Shaping a nanobody against a Roadblock/LAMTOR2 domain

One residue from the end of the target chain sits a leucine, offering a binder both a greasy side chain and a backbone to hydrogen-bond with. It belongs to a bacterial Roadblock/LAMTOR2 domain-containing protein, and our binder is a nanobody. Every structure and outcome here is a model's prediction, and none comes from an experiment.

The target sequence: MLKHLLISNDGLMIASALPTGVDEDRVGAMSAALLSLGDRAGRELARGSIDRIMIQGEKGYVIMTSSGDEAVLTIMAKPNAKLGLIFLDIKRASEALAKLI

The starting nanobody: QVQLVESGGGLVQAGGSLRLSCVVSGSIDSFLAAGWYRQAPGKQRELVAAILSNDVPFYVDSVKGRFTISKDNAKKTVYLQMNSLKPEDTADYFCNLVQEDSSGDSVWGQGTQVTVSS

A model of the two together, with the target as the first chain:
């Protein structure tokens, strides 16, 4: 069962596991569904296993990745975020959480 | 080789507080995360809280709002502040580290016992 973990990284903001006003179960379900569809699309389009899904909107990014078989890491970032640094942080966090769980 | 020593456990009444410490010694180049785990008799060890190297914390649902994980890099110490303790929190508590290199898996320490009486 994938566990939902929410981290906001606008370069500065970190959403706790229990942010007020955020429905963790709904965000978790959406993230898991998107990752599942993305993984299937990646296989169909000969891109192999996916690393992440990124939603780029006018007010920034939502980036979702699996952390092992047990968790989903979801990160929100502002539009001016330095994506290269964010991707590095996500990779480190995903690896660490997968080993912790 | 990394060594982990847990301390701070004890007997406490329900509603009470304890602060656990995990002192890390040995060769540590860098780490990705630290975690606190607990194991009740006859049960598997489970993660309770984690803190990433950038100080981002994570908690399992059963302890959110009651437990706080933190670290002090200068003292090589990871803490778990446990508030509003309940009898179901009774367990042996262990810490562990995740490192970047081939030493990512640490040997478990002896743990520290927390007993919460009603």

Numbering runs sequentially along each chain, not by an antibody scheme, and mutations are always in the binder. The leucine is the target's L100, initially met by the binder's A33, Y37 and V98. The same helix carries R92, A93, A96, L97 and K99, and target strands run alongside.

What does A33G+E100D+S103R do to the starting design? A33 in CDR1 rests against the target's L100; in CDR3, E100 forms a salt bridge with the target's R92 and S103 has no steady partner. The mutant scores level with the start, which we keep. D100 preserves the bridge, G33 grazes the target's A96 and L100, and R103 just reaches its K99.

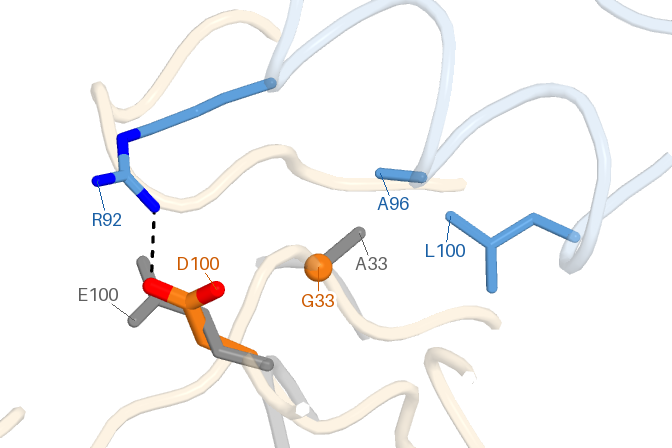
A33G and E100D near the target's R92, A96 and L100, with old side chains gray, new ones orange and target residues blue. Here and below, any dashes link polar atoms that lie close in one sampled model; the text follows the consensus of the predictions, so the two can differ.

And E100D+S103G, which shortens the same bridging acid and strips the same unengaged serine? It scores below the start, and the model cannot place it reliably. Since D100 was tolerated a moment ago, the glycine or the combination may be responsible; the contacts cannot say.

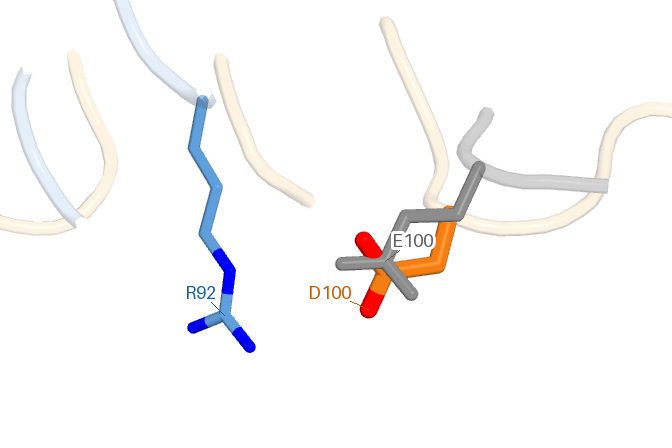
E100D beside the target's R92.

How about F31L+L32N+A50V? In CDR1, F31 grazes the target's R92 and L32 lies against R92 and A96, while A50 in CDR2 just reaches L100. This mutant scores far below the start, with no dependable binding pose. A polar asparagine plausibly spoils the leucine's nonpolar contact, though it is only one of three changes.

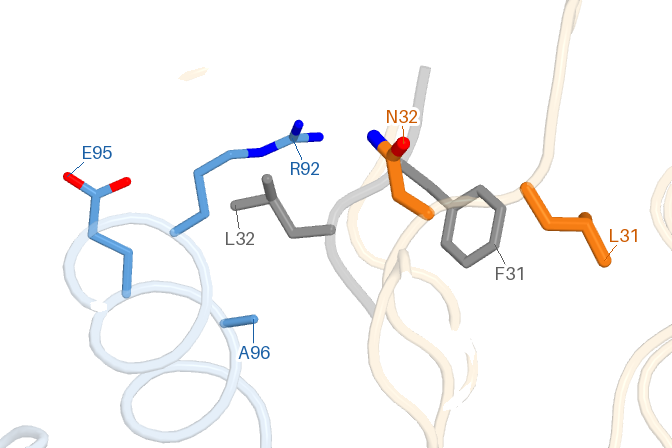
L32N and F31L, overlaid on the earlier pose, with the target's R92, E95 and A96.

What happens with A33L+G35Y, where the alanine touches the target's L100 and the glycine only skims it? The result scores far below the start, and its placement is uncertain. Two larger side chains may leave that leucine no room.

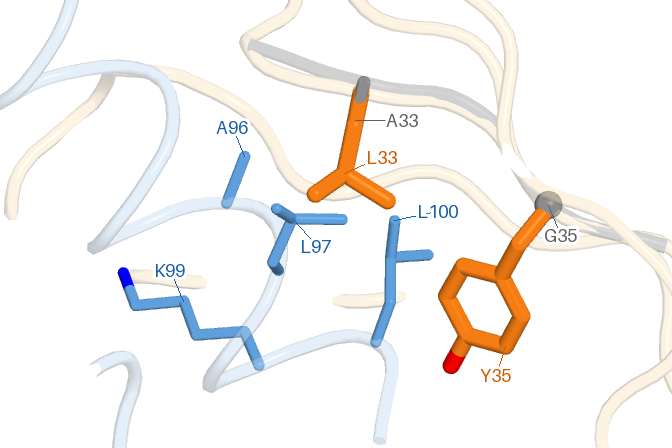
A33L and G35Y, overlaid on the earlier pose, with the target's A96, L97, K99 and L100.

Neither V56 in CDR2 nor G104 in CDR3 steadily touches the target, so what comes of V56W+G104Q? It scores above the start, and both mutations enter the best design so far. W56 lies among the target's L2, H4, I75, D89 and A93, while Q104 finds no partner. The likely gain is a broad ring spanning helix and strand where valine fell short.

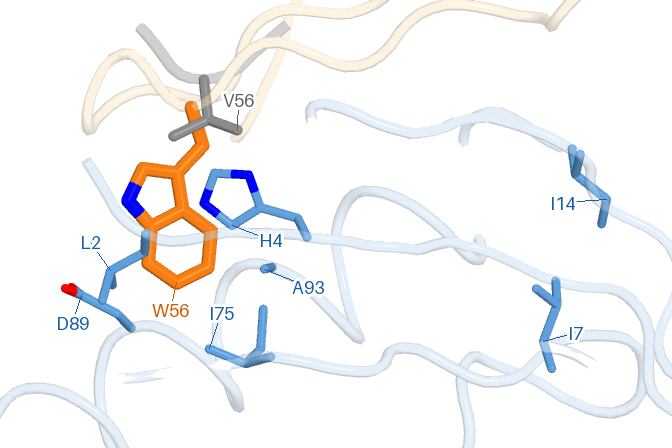
V56W with the target's L2, H4, I7, I14, I75, D89 and A93.

Where does A33Y+P57F lead? A33 faces the target's L100, and P57 in CDR2 brushes its H4 and A17. The mutant scores far below the best design so far, without a trustworthy pose. Bulk at 33 is again a suspect, as is losing a proline that may shape the loop.

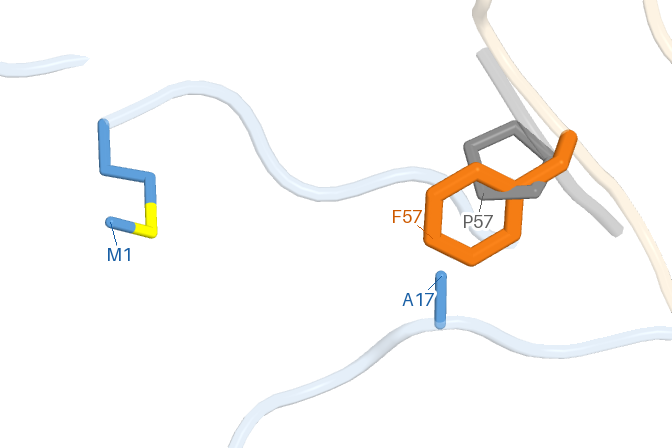
P57F near the target's M1 and A17.

What of G35L+A50L+S102Y? G35 and A50 each skim the target's L100, and S102 in CDR3 skims its K99. It scores far below the best design so far, and no convincing complex emerges. Two new leucines aimed at one target residue could crowd it, but the three mutations cannot be separated here.

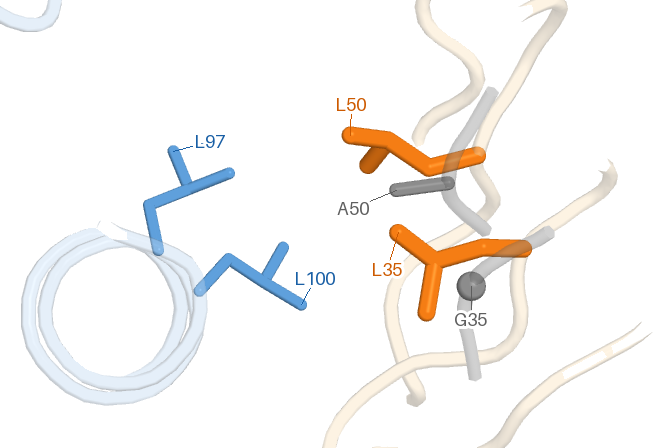
A50L and G35L with the target's L97 and L100.

How does F58V+S102R fare, given that F58 in CDR2 contacts the target's H4, L73 and L97, and S102 lightly meets K99? It scores about even with the best design so far, which stays. V58 retains only L97, R102 sits near the like-charged K99, and the binder's Y59 loses a backbone hydrogen bond to the target's S16. The binder's L47 and A50 close in on L100, perhaps compensating.

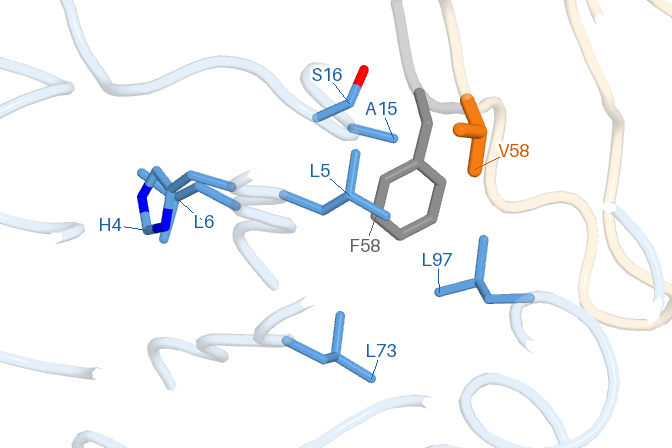
F58V with the target's H4, L5, L6, A15, S16, L73 and L97.

What follows from W56T+E100D, which changes the ring between helix and strand and the acid paired with the target's R92? This one scores below the best design so far. Neither T56 nor D100 holds a steady contact, although the binder's V98 gains the target's A96. Threonine is probably too short to stand in for tryptophan, and the lost salt bridge may add to the cost.

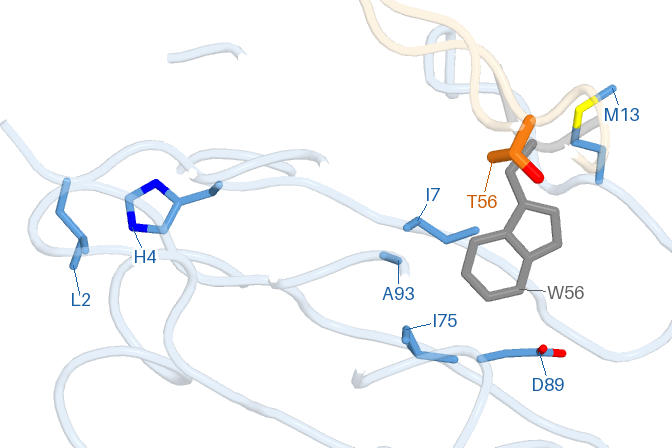
W56T with the target's L2, H4, I7, M13, I75, D89 and A93.

And A33G+L52F+F58Y? A33 touches the target's L100, L52 in CDR2 touches A93, and F58 touches H4, L73 and L97. The mutant scores above the best design so far, and all three mutations carry forward. F52 covers A93, A96 and L97, and the binder's L32, N54 and W56 gain the target's R92, D89 and I90 respectively. G33 and Y58 touch only lightly, and hydrogen bonds to the target's S16 go. A flat ring over two small alanines seems the likeliest benefit, though it is not isolated.

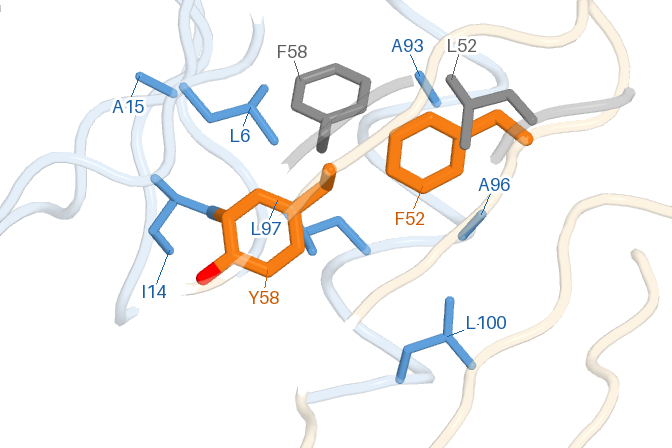
F58Y and L52F with the target's L6, I14, A15, A93, A96, L97 and L100.

What does F52L+N54S+Y58L bring? F52 covers that helical patch, N54 leans on the target's D89, and Y58 grazes L97. It scores neither above nor below the best design so far, and is set aside. L52 gives up A96 and S54 keeps D89, while L58 reaches H4, A15, S16 and L97 and the hydrogen bonds to S16 return. A gain along the strand may offset a loss on the helix.

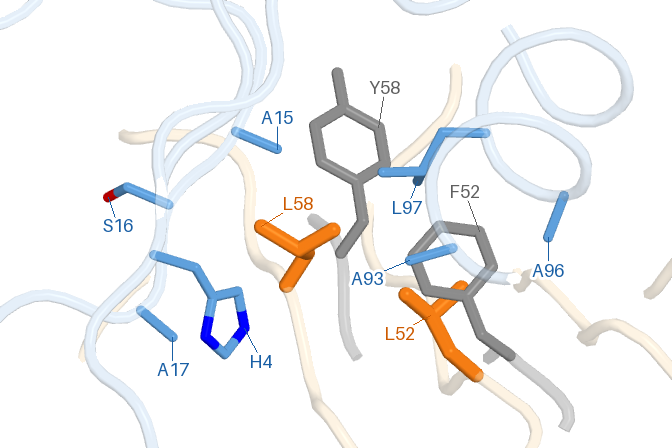
Y58L and F52L with the target's H4, A15, S16, A17, A93, A96 and L97.

How does A50L+Y58L compare, when the old residues make only glancing contact with the target's L100 and L97 respectively? Scoring above the best design so far, it takes over with both mutations. L50 presses against L100, and L58 nestles among the target's L5, I7, A15 and S16. The binder's Y59 regains its backbone bond to S16, though Y37 loses its nonpolar contact with L100. Both leucines appear to fill hydrophobic gaps. A50L is evidently acceptable here, which shifts suspicion in the earlier triple toward G35L, S102Y or the combination.

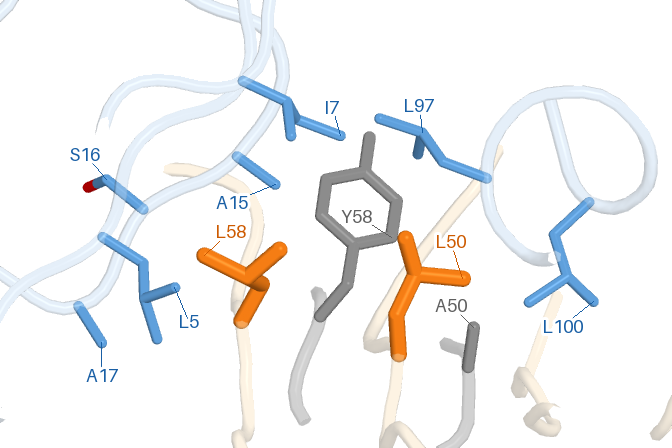
Y58L and A50L with the target's L5, I7, A15, S16, A17, L97 and L100.

What about F52L+W56T+E100D? F52 covers the target's A93, A96 and L97, W56 spans L2, L5, I75, D89, I90 and A93, and E100 pairs with R92 near the like-charged E95. The mutant scores far below the best design so far, and the model finds no settled pose. Shrinking both rings probably removes too much buried surface.

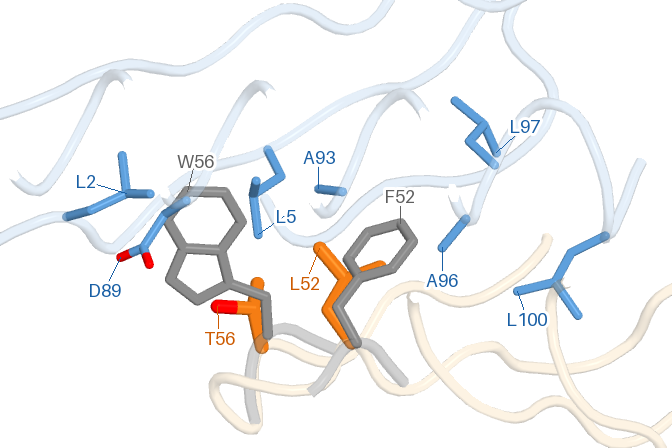
W56T and F52L, overlaid on the earlier pose, with the target's L2, L5, D89, A93, A96, L97 and L100.

Both CDR1 glycines skim the target's L100, and G33 also its A96, so what does G33V+G35I do? It scores far below the best design so far. V33 does contact A96 and I35 contacts L100, but the binder's Y37 loses its hydrogen bond to the L100 backbone, and L32 trades the target's R92 and E95 for K99. The branched side chains seem to nudge the helix out of place, so added contact need not mean better fit.

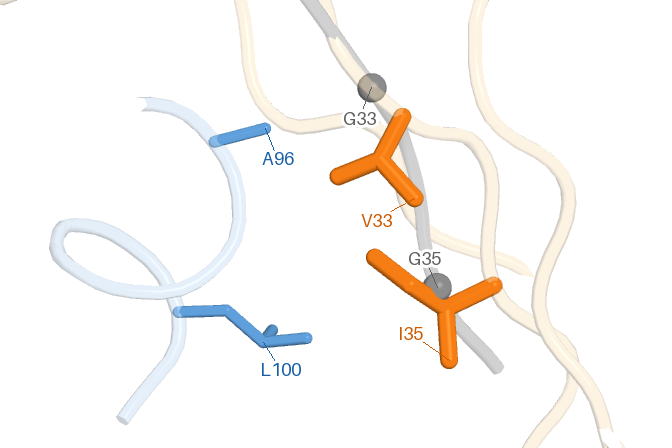
G33V and G35I with the target's A96 and L100.

What is the effect of S53A+Y59D in CDR2, where S53 brushes the target's R92 and Y59 bonds backbone to backbone with S16? The pair scores below the best design so far. D59 keeps that bond and A53 has no steady partner, but the binder's L58 and K64 lose contacts with S16, and W56 loses L5. The tyrosine side chain may help brace this stretch, though the cause is unclear.

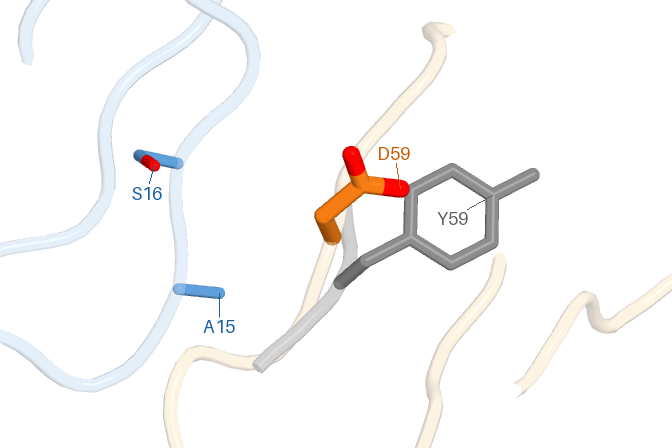
Y59D beside the target's A15 and S16.

Where does G35V+L50A+V98L land? G35 skims the target's L100, L50 presses on it, and V98 in CDR3 contacts A96, K99 and L100. It scores far below the best design so far. V35 meets L100, but A50 hardly does, L98 keeps only A96, and the binder's Y37 again loses its hydrogen bond. Moving bulk from 50 to 35 and 98 appears to unseat the helix end.

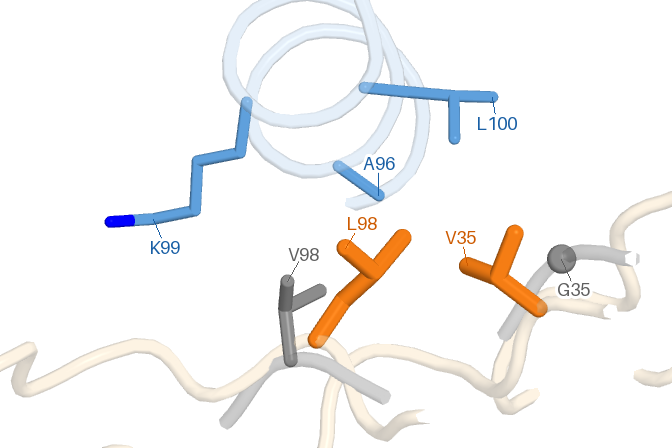
V98L and G35V with the target's A96, K99 and L100.

And L50G+V98I, changing those two close neighbours of the target's L100 while position 35 stays glycine? This mutant scores below the best design so far. I98 keeps all of valine's partners, whereas G50 scarcely reaches L100. The binder's Y37 and F52 now meet that leucine, while W56 loses the target's L5 and I90, and L58 loses I7. A hollow at 50 plausibly lets the interface shift.

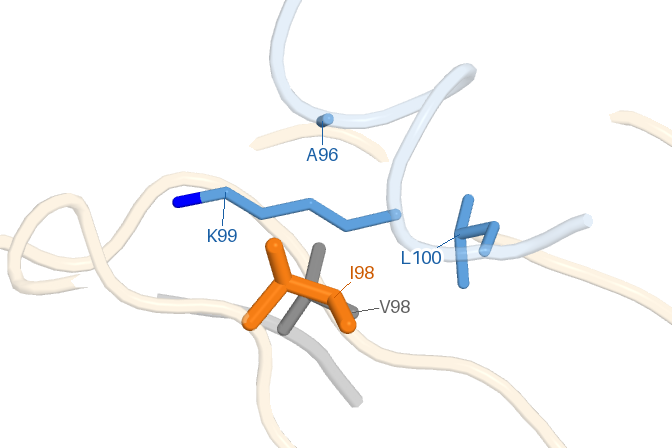
V98I with the target's A96, K99 and L100.

How does W56T+L58F turn out, with W56 spanning helix and strand and L58 among the target's L5, I7, A15 and S16? It scores far below the best design so far and cannot be placed with confidence. Phenylalanine at 58 was workable earlier, so the missing tryptophan is the stronger suspect, though the ring may also suit its new neighbours less well.

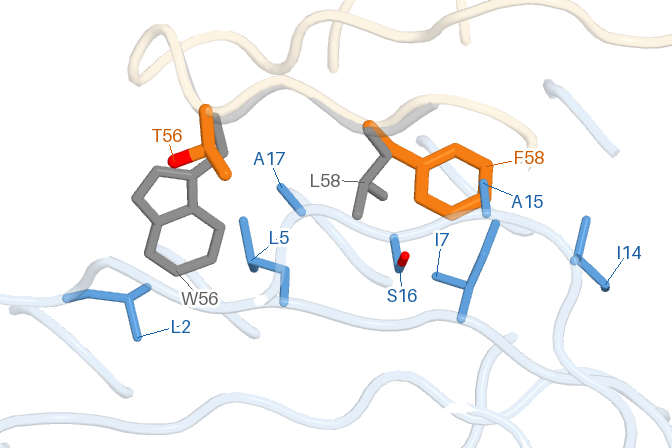
W56T and L58F, overlaid on the earlier pose, with the target's L2, L5, I7, I14, A15, S16 and A17.

What does F31L+D105S change? The backbone of F31 hydrogen-bonds to the target's R92, and D105 in CDR3 has no steady partner. The mutant scores on a par with the best design so far, and is not adopted. L31 merely brushes R92 and S105 stays unengaged, suggesting that neither original side chain is essential.

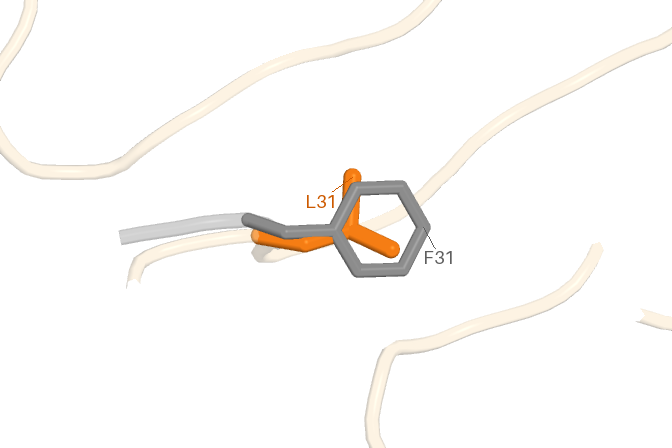
F31L, with no target residue close enough to be drawn.

The overall best design is therefore A33G+A50L+L52F+V56W+F58L+G104Q. It scores far above the start, and its predicted interface is moderately confident.

Its sequence: QVQLVESGGGLVQAGGSLRLSCVVSGSIDSFLGAGWYRQAPGKQRELVALIFSNDWPLYVDSVKGRFTISKDNAKKTVYLQMNSLKPEDTADYFCNLVQEDSSQDSVWGQGTQVTVSS

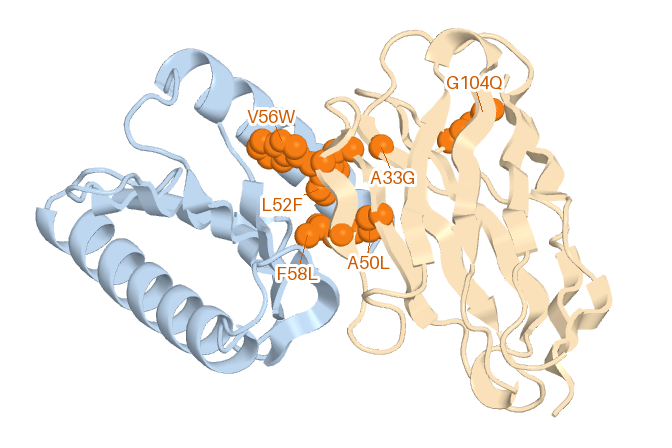
The final complex, with the target pale blue, the binder pale orange and side chains that differ from the start as orange spheres.

So what does this target want? The predictions favor a hydrophobic CDR2 face: tryptophan at binder position 56 between helix and strand, phenylalanine at 52 over the target's A93, A96 and L97, leucine at 58 against the strands, and leucine at 50 against L100. The binder's L32 and V98 flank the helix. Polar contacts ring this core, with the binder's Y37 bonding to the target's L100 backbone, N54 to D89, and Y59 and K64 to S16, while salt bridges join the binder's K64 and E100 to the target's E24 and R92 respectively.

The predictions also favor leaving room for the helix end, with glycine at binder position 35 and glycine or alanine at 33. Every mutant with something larger at either position scores far below its parent, and every mutant carrying W56T scores below or far below. These mutations always come with others, so the evidence lies in their recurrence: avoid crowding the target's L100 from CDR1, and avoid shrinking the binder's tryptophan at 56.